Biochemist: The target is a glutaredoxin family protein from Rhodocyclales: MAALRVLIHEWCHLCHDLLTDLAPVARELELSVEVVDLAGEPELEARWGEFVPVVMAGDKALCHYHLDADAVRAHFRNFR

The starting minibinder is: GLEEIVEEIKARPYKYAKKLFNAAIEVAEKEAPEYLEIFEELREIAQYFSSRAAQYRLIAYIEEDEKLLKKVIEKFLN

Predicted structure:
Amino acid sequence: MAALRVLIHEWCHLCHDLLTDLAPVARELELSVEVVDLAGEPELEARWGEFVPVVMAGDKALCHYHLDADAVRAHFRNFR
Amino acid sequence: GLEEIVEEIKARPYKYAKKLFNAAIEVAEKEAPEYLEIFEELREIAQYFSSRAAQYRLIAYIEEDEKLLKKVIEKFLN
Repeated sequence: MAALRVLIHEWCHLCHDLLTDLAPVARELELSVEVVDLAGEPELEARWGEFVPVVMAGDKALCHYHLDADAVRAHFRNFR
Repeated sequence: GLEEIVEEIKARPYKYAKKLFNAAIEVAEKEAPEYLEIFEELREIAQYFSSRAAQYRLIAYIEEDEKLLKKVIEKFLN
């Protein structure tokens, strides 16, 4: 099953909102969602911390701050 | 010392944000109510937007008032 990684901070209202919005899109596309708390990831925090929450597919950032459902769907269209 | 603790907080802003703001607001509520409104505004910005700039502004307020700095760091460590 293909996966999305969502980079978050624990203390983050936008992160909760994005994960809520992402759940139905991930279900539609049959994607798993891995939540990555950047507190345990210093290198990722240095690179991505200002843009949290970030929706990642592999090493590619698909969107940040707010869910871009079209970007997520477009990325996985060729995998179906 | 205090300076080393402040530098550690500044080096990892997202790691320490919640703990720092909780400490600052608790101290403001009890001992420095003139700061309470601005600290609460900065907390909302920091939490909602994940903004390190809001944290650095909080630290600047605390660093300008040595009594406040000592009390906030004491609370932060507990």

Structural biologist: Every structure and binding effect here is a computed prediction, not a measurement.

Biochemist: Tell me whether tyrosine in place of the binder's Gln47 affects binding.

Structural biologist: It seems to: predicted binding improves. Gln47, in helix 3, lies against the target's Trp11 and His13. Tyrosine gives up one hydrogen bond to His13 but keeps their backbone-to-backbone bond, touches both residues and also reaches target Cys12. The binder's Ala46 now meets Trp11 too. The broad ring probably covers this patch better, and this design becomes the baseline.

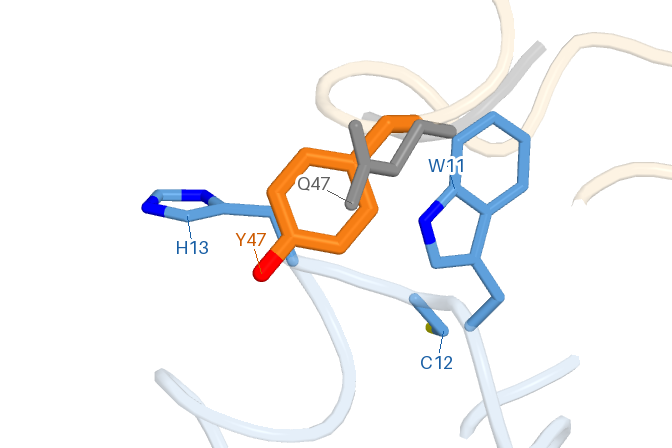
Tyrosine (orange) in place of Gln47 (gray), with the target's Trp11, Cys12 and His13 in blue. Throughout, dashed lines are the polar contacts of just the one model drawn; the text goes by what most predictions agree on, which may be fewer bonds.

Biochemist: Is tyrosine in place of Arg12, with histidine in place of Phe21, good or bad news?

Structural biologist: Good news: predicted binding rises. The binder's loop residue Arg12 only grazes target Ala39 in the baseline, and tyrosine finds no lasting contact. In helix 2, histidine rests against target Trp11 as phenylalanine does. These contacts don't explain the gain or single out either mutation. Both carry forward.

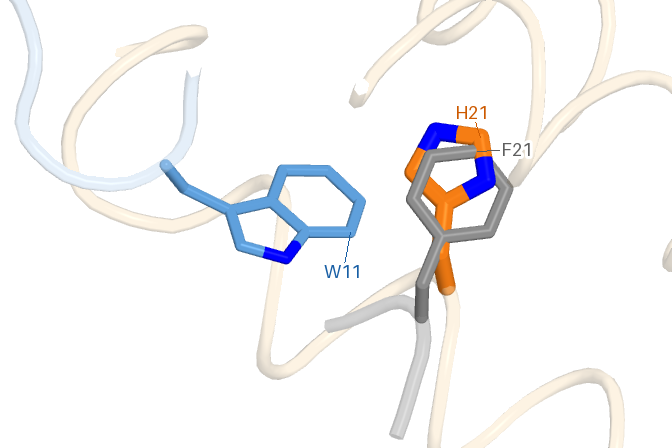
Histidine in place of Phe21, beside the target's Trp11.

Biochemist: Suppose someone puts leucine in place of Arg43 and histidine in place of Arg52. Is that an upgrade?

Structural biologist: No, a large predicted downgrade. In the baseline, Arg43 in helix 3 leans on target Trp11, and Arg52 in helix 4 forms a salt bridge with target Glu50. This design can't be placed reliably on the target. A shorter, mostly uncharged histidine probably can't keep that bridge, though either mutation could be responsible.

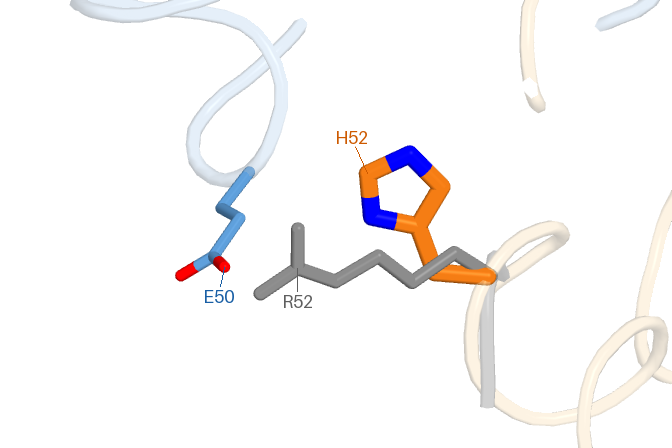
Histidine in place of Arg52, overlaid on the baseline pose near target Glu50.

Biochemist: How does phenylalanine in place of Lys18, with leucine in place of Ser50, fare against the baseline?

Structural biologist: It is predicted to fare much worse. Lys18 in helix 2 touches target Trp11, while the binder's loop residue Ser50 hydrogen-bonds to target His9 and contacts Cys12. No dependable pose emerges. Leucine has no hydroxyl and may crowd the loop, but its effect can't be separated from phenylalanine's.

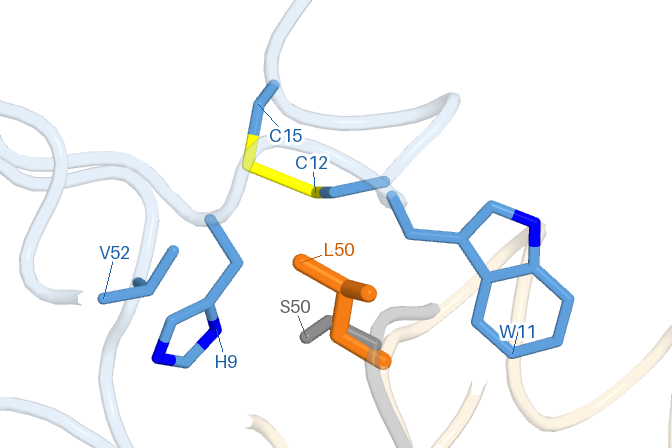
Leucine in place of Ser50, overlaid on the baseline pose among target His9, Trp11, Cys12, Cys15 and Val52.

Biochemist: Is the design with glycine in place of Tyr47 predicted to bind more strongly?

Structural biologist: No, far more weakly by prediction, and its placement is uncertain. Glycine removes the ring that covers the target's Trp11, Cys12 and His13. Its flexibility may also loosen helix 3 just where the backbone bonds to His13.

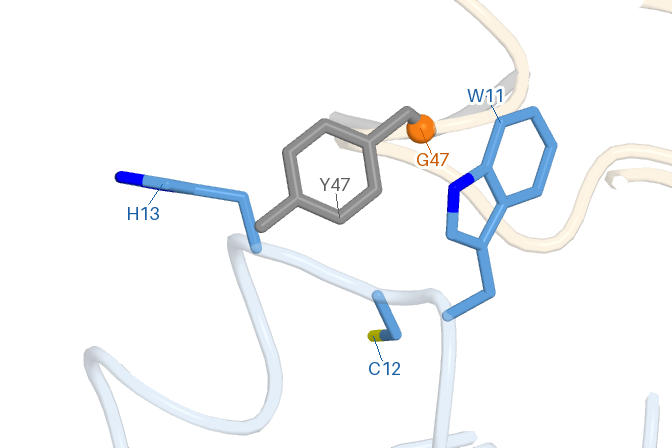
Glycine in place of Tyr47, overlaid on the baseline pose by target Trp11, Cys12 and His13.

Biochemist: Tell me whether tryptophan in place of Tyr48, plus tyrosine in place of Phe49, affects binding.

Structural biologist: It seems to: modelled binding weakens sharply. Both sit in helix 3. Tyr48 rests on target His13 and shares a backbone hydrogen bond with target Leu14, while Phe49 has no consistent target partner. The larger side chains may fit poorly, but without a trustworthy pose that remains a guess.

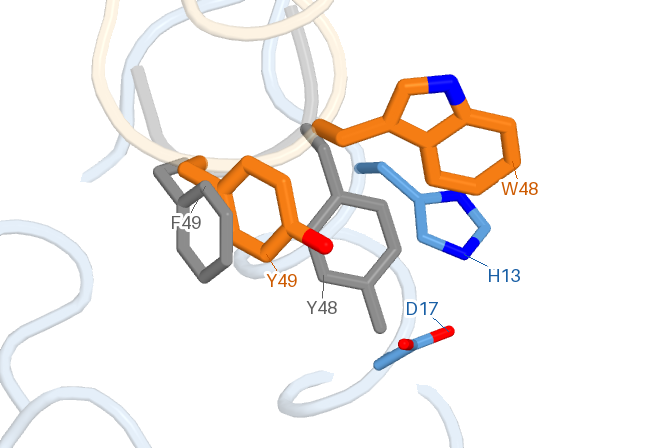
Tryptophan in place of Tyr48 and tyrosine in place of Phe49, with target His13 and Asp17.

Biochemist: Frankly, is glutamine in place of Arg52 good or bad news?

Structural biologist: Bad news: predicted binding suffers greatly, and no clear pose remains. Glutamine can form hydrogen bonds but has no positive charge to pair with target Glu50. Since this mutation comes alone, it suggests that the salt bridge matters.

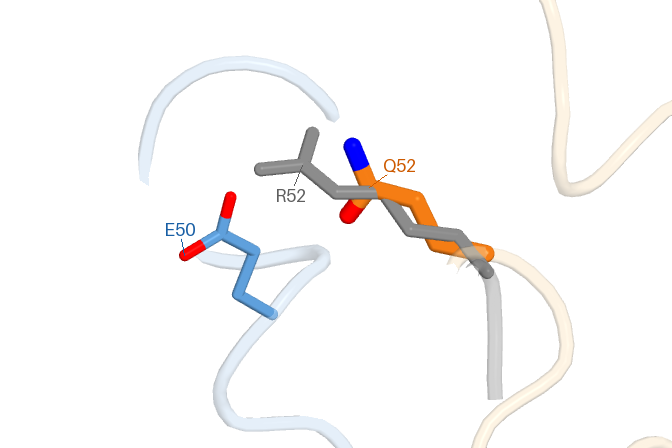
Glutamine in place of Arg52, overlaid on the baseline pose near target Glu50.

Biochemist: Suppose someone puts valine in place of Ala46 and tryptophan in place of Tyr48. An upgrade?

Structural biologist: No, a steep computed downgrade. Valine, in helix 3, keeps alanine's contact with target Trp11. Tryptophan still touches target His13, but the backbone bond to Leu14 disappears. Perhaps the bulkier ring displaces the backbone, though valine could contribute.

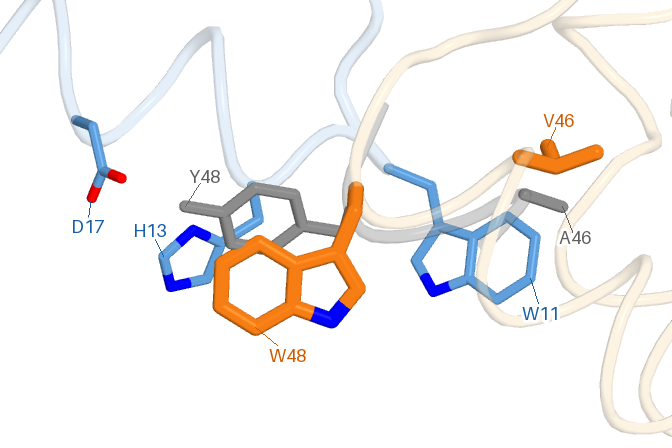
Tryptophan in place of Tyr48 and valine in place of Ala46, with target Trp11, His13 and Asp17.

Biochemist: Briefly, how does phenylalanine in place of Tyr48 fare?

Structural biologist: Much worse, in the prediction. The ring beside target His13 loses only its hydroxyl, yet the binder has no convincing placement. That polar tip may matter, although the baseline's hydrogen bond here comes from the backbone, so the contacts don't explain the drop.

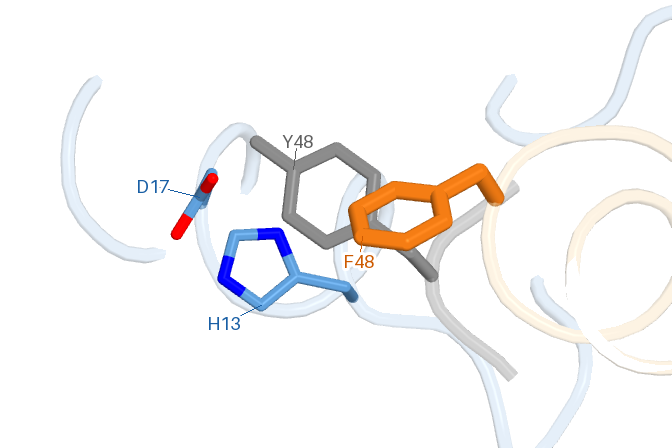
Phenylalanine in place of Tyr48, with target His13 and Asp17.

Biochemist: Is glutamine in place of Tyr47 predicted to strengthen binding?

Structural biologist: No, expected binding is far weaker. Restoring the original residue keeps the contact with target Trp11 and the backbone bond to His13, but loses the packing against target Cys12 and His13. That supports the idea that tyrosine helps by covering more surface.

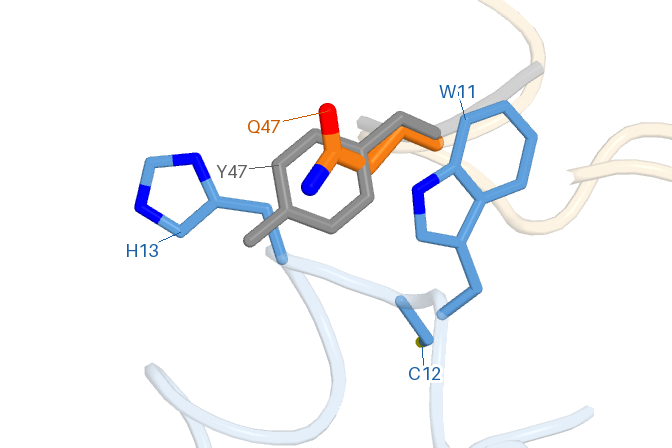
Glutamine in place of Tyr47, with target Trp11, Cys12 and His13.

Biochemist: Tell me whether glutamate in place of Tyr48 affects binding.

Structural biologist: It seems to: predicted binding falls a long way. Glutamate still touches target His13, keeps the backbone bond to Leu14 and even adds a hydrogen bond to His13, so the contacts don't account for it. This site may prefer tyrosine's particular mix of ring and hydroxyl to a charge that is costly to take out of water.

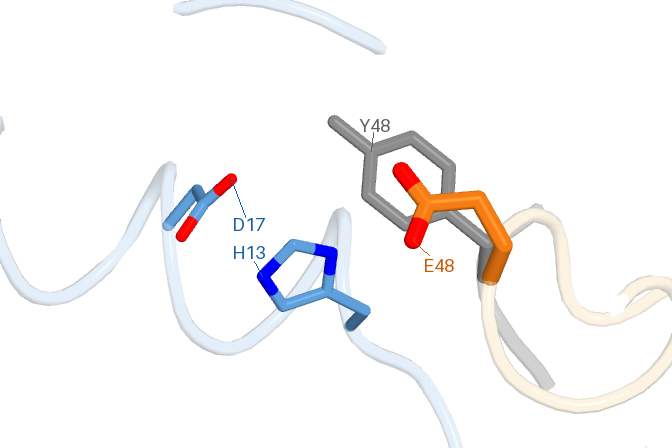
Glutamate in place of Tyr48, with target His13 and Asp17.

Biochemist: Is leucine in place of Tyr14, with asparagine in place of Arg52, good or bad news?

Structural biologist: Bad news: computed binding suffers heavily, with no reliable pose. Tyr14, in helix 2, spans the target's His9, Glu45 and Gly49, and leucine probably covers less. Asparagine can't make the salt bridge to target Glu50. Either loss might be enough.

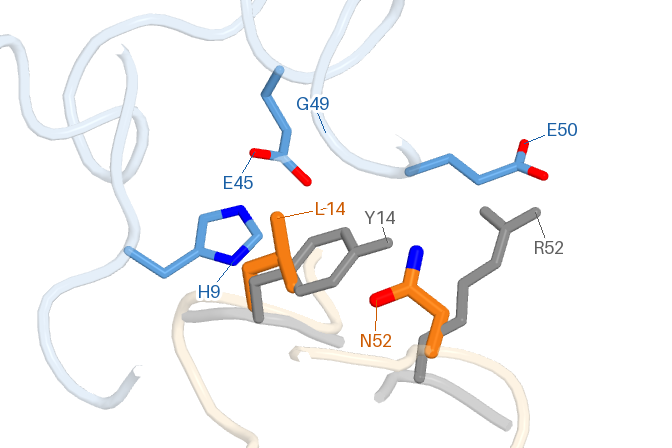
Leucine in place of Tyr14 and asparagine in place of Arg52, with target His9, Glu45, Gly49 and Glu50.

Biochemist: Suppose it's valine in place of Ala46 and phenylalanine in place of Tyr48. Is that an upgrade?

Structural biologist: No, a major predicted downgrade. The two positions keep their respective contacts with target Trp11 and His13, but the backbone bond to target Leu14 goes, and the binder's Ser50 leaves target Cys12. Phenylalanine does badly alone, making it the likelier cause.

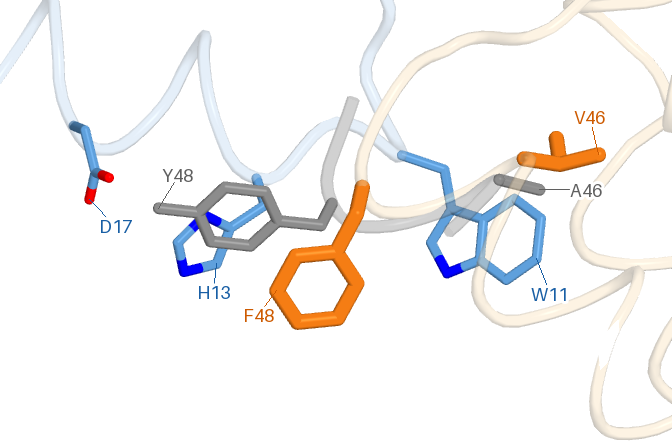
Phenylalanine in place of Tyr48 and valine in place of Ala46, with target Trp11, His13 and Asp17.

Biochemist: How does methionine in place of Lys18, with tyrosine in place of Arg52, compare with the baseline?

Structural biologist: It is predicted to fare far worse, and its pose is unresolved. Methionine could plausibly lie along target Trp11 as lysine does, but tyrosine offers target Glu50 no opposite charge. I suspect the missing bridge, without clearing methionine.

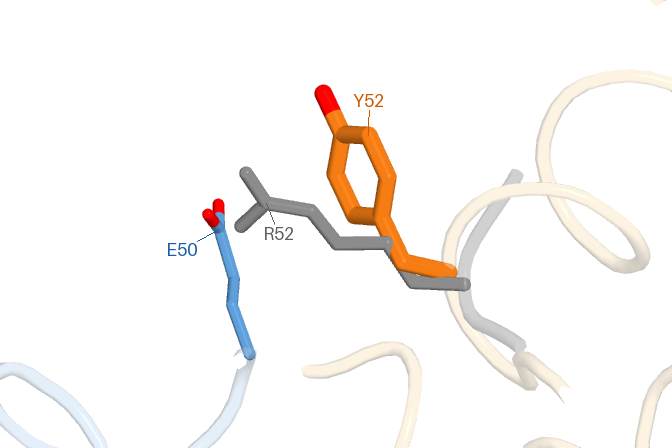
Tyrosine in place of Arg52, overlaid on the baseline pose near target Glu50.

Biochemist: Is the design with tryptophan in place of Arg52 predicted to bind more strongly?

Structural biologist: No, it is expected to bind much more weakly, with no settled position on the target. Arginine both lies against target Glu50 and pairs with its charge. A large neutral surface is apparently no substitute.

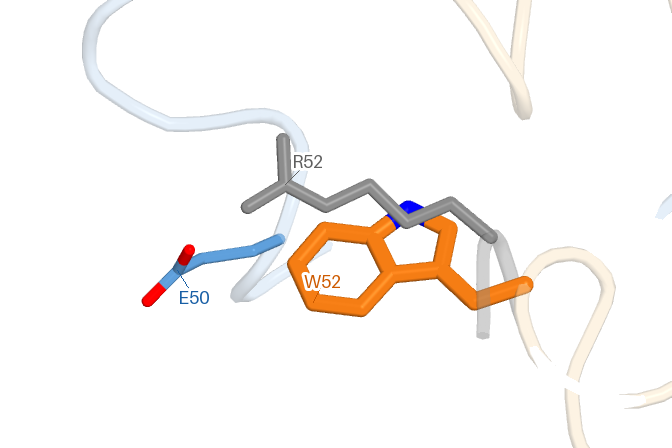
Tryptophan in place of Arg52, with target Glu50.

Biochemist: Tell me whether arginine in place of Tyr12, with valine in place of Ala46, affects binding.

Structural biologist: It seems to: predicted binding improves greatly. Where tyrosine has no stable partner, the restored Arg12 forms a salt bridge with the target's Glu45, lies against Pro42 and hydrogen-bonds to the backbone of Ala39. Valine keeps the contact with target Trp11.

The binder also shifts. Its Tyr14 gains contacts with target Trp11 and Glu50, including a backbone hydrogen bond to Trp11. Its His21 and Arg43 leave Trp11, and its Tyr47 leaves target Cys12. Since arginine hardly engages in an earlier baseline, valine's extra bulk may favor a pose that lets it reach, but neither mutation appears alone. Both enter the baseline.

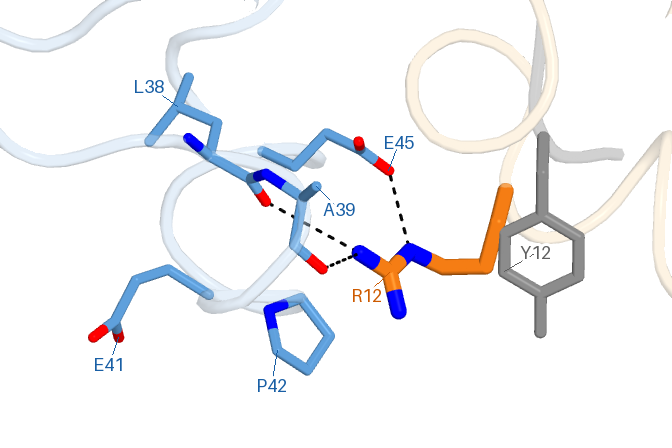
Arginine in place of Tyr12, with target Leu38, Ala39, Glu41, Pro42 and Glu45.

Biochemist: Is glutamine in place of Tyr47, with leucine in place of Phe49, good or bad news?

Structural biologist: Bad news: modelled binding drops steeply. Glutamine keeps tyrosine's contacts and adds a hydrogen bond to target His13. Leucine loses Phe49's backbone hydrogen bond to target Tyr65 and only brushes Leu14 and Val52. The pose moves, returning the binder's His21 and Arg43 to target Trp11 and its Ser50 to target His9, while Arg12 loses its hold. That distant loss may outweigh the gains.

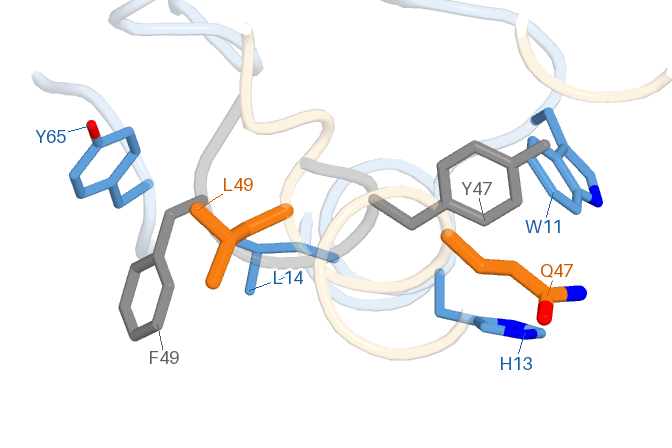
Glutamine in place of Tyr47 and leucine in place of Phe49, with target Trp11, His13, Leu14 and Tyr65.

Biochemist: Suppose someone puts valine in place of Tyr47 and arginine in place of Ser50. An upgrade?

Structural biologist: No, a large predicted downgrade, without a credible pose. Valine probably can't span target Trp11 and His13 as tyrosine does. In this baseline, Ser50 tucks against target Glu50 and hydrogen-bonds to the backbone of target Val52, where arginine may be too big. Either could be at fault.

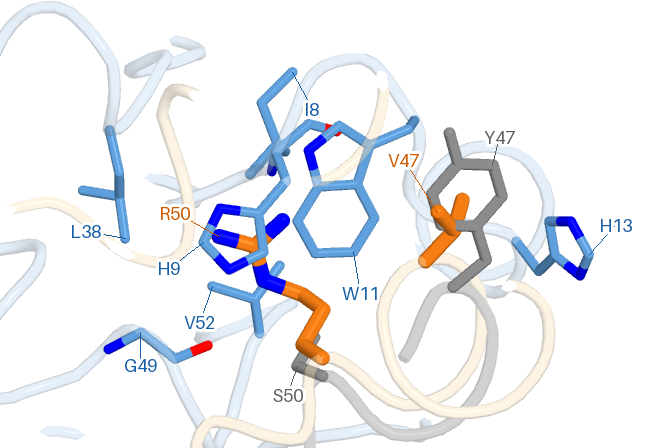
Arginine in place of Ser50 and valine in place of Tyr47, overlaid on the baseline pose near target His9, Trp11, His13 and Val52.

Biochemist: How does phenylalanine in place of Arg12, with asparagine in place of Ser50, fare?

Structural biologist: Much worse, by prediction. Phenylalanine keeps none of arginine's contacts with target Ala39, Pro42 and Glu45. Asparagine leaves target Glu50 but hydrogen-bonds to the target's His9 and the backbones of Gly49 and Val52. The binder's His21 and Arg43 regain target Trp11, and Tyr47 regains target Cys12, while Tyr14 loses its Trp11 contacts and its packing against Glu50. Losing arginine is a plausible cause, though asparagine may share the blame.

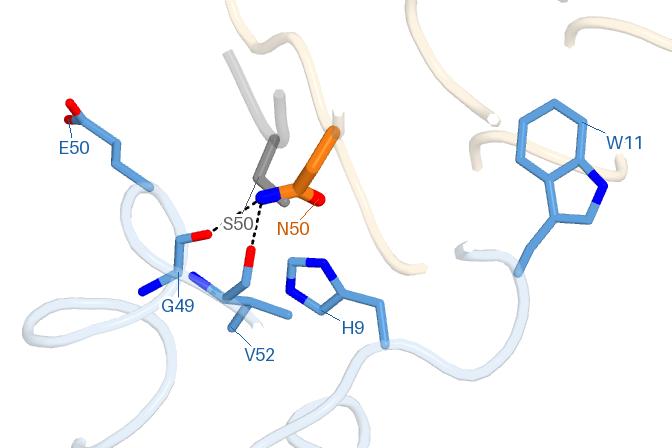
Asparagine in place of Ser50, with target His9, Trp11, Gly49, Glu50 and Val52.

Biochemist: Which design is best overall?

Structural biologist: The one with histidine in place of Phe21, valine in place of Ala46 and tyrosine in place of Gln47, with Arg12 restored. Its interface is modelled with confidence, and it is predicted to bind far better than the start: GLEEIVEEIKARPYKYAKKLHNAAIEVAEKEAPEYLEIFEELREIVYYFSSRAAQYRLIAYIEEDEKLLKKVIEKFLN

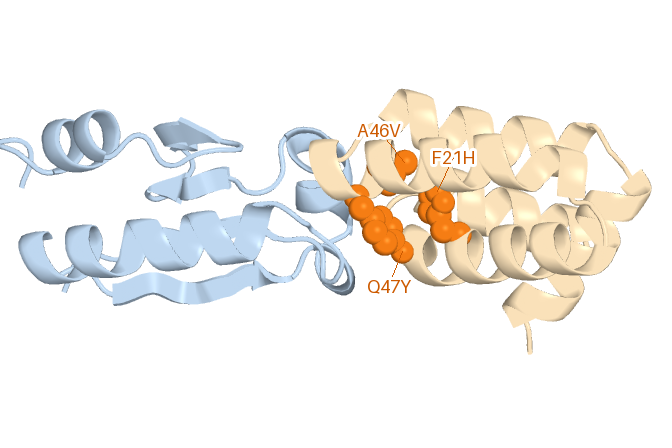
The final complex, with the target pale blue, the binder pale orange and side chains that differ from the start as orange spheres.

Biochemist: So what does this target want from a binder?

Structural biologist: The predictions favor surrounding the target's Trp11 with aromatic and small nonpolar side chains, here the binder's Tyr14, Ala17, Val46 and Tyr47. They favor tyrosines at binder positions 47 and 48 against target His13, and arginines at 12 and 52 to pair with target Glu45 and Glu50. A small, polar Ser50 and the backbone of Phe49 add hydrogen bonds from the binder. The evidence is firmest at 47, 48 and 52, where mutations appear alone.

They disfavor shrinking Tyr47, neutralizing Arg52 or replacing Tyr48, even with another aromatic. More tentatively, they disfavor bulk at binder position 50 and mutations that gain a local hydrogen bond while pulling Arg12 from its salt bridge.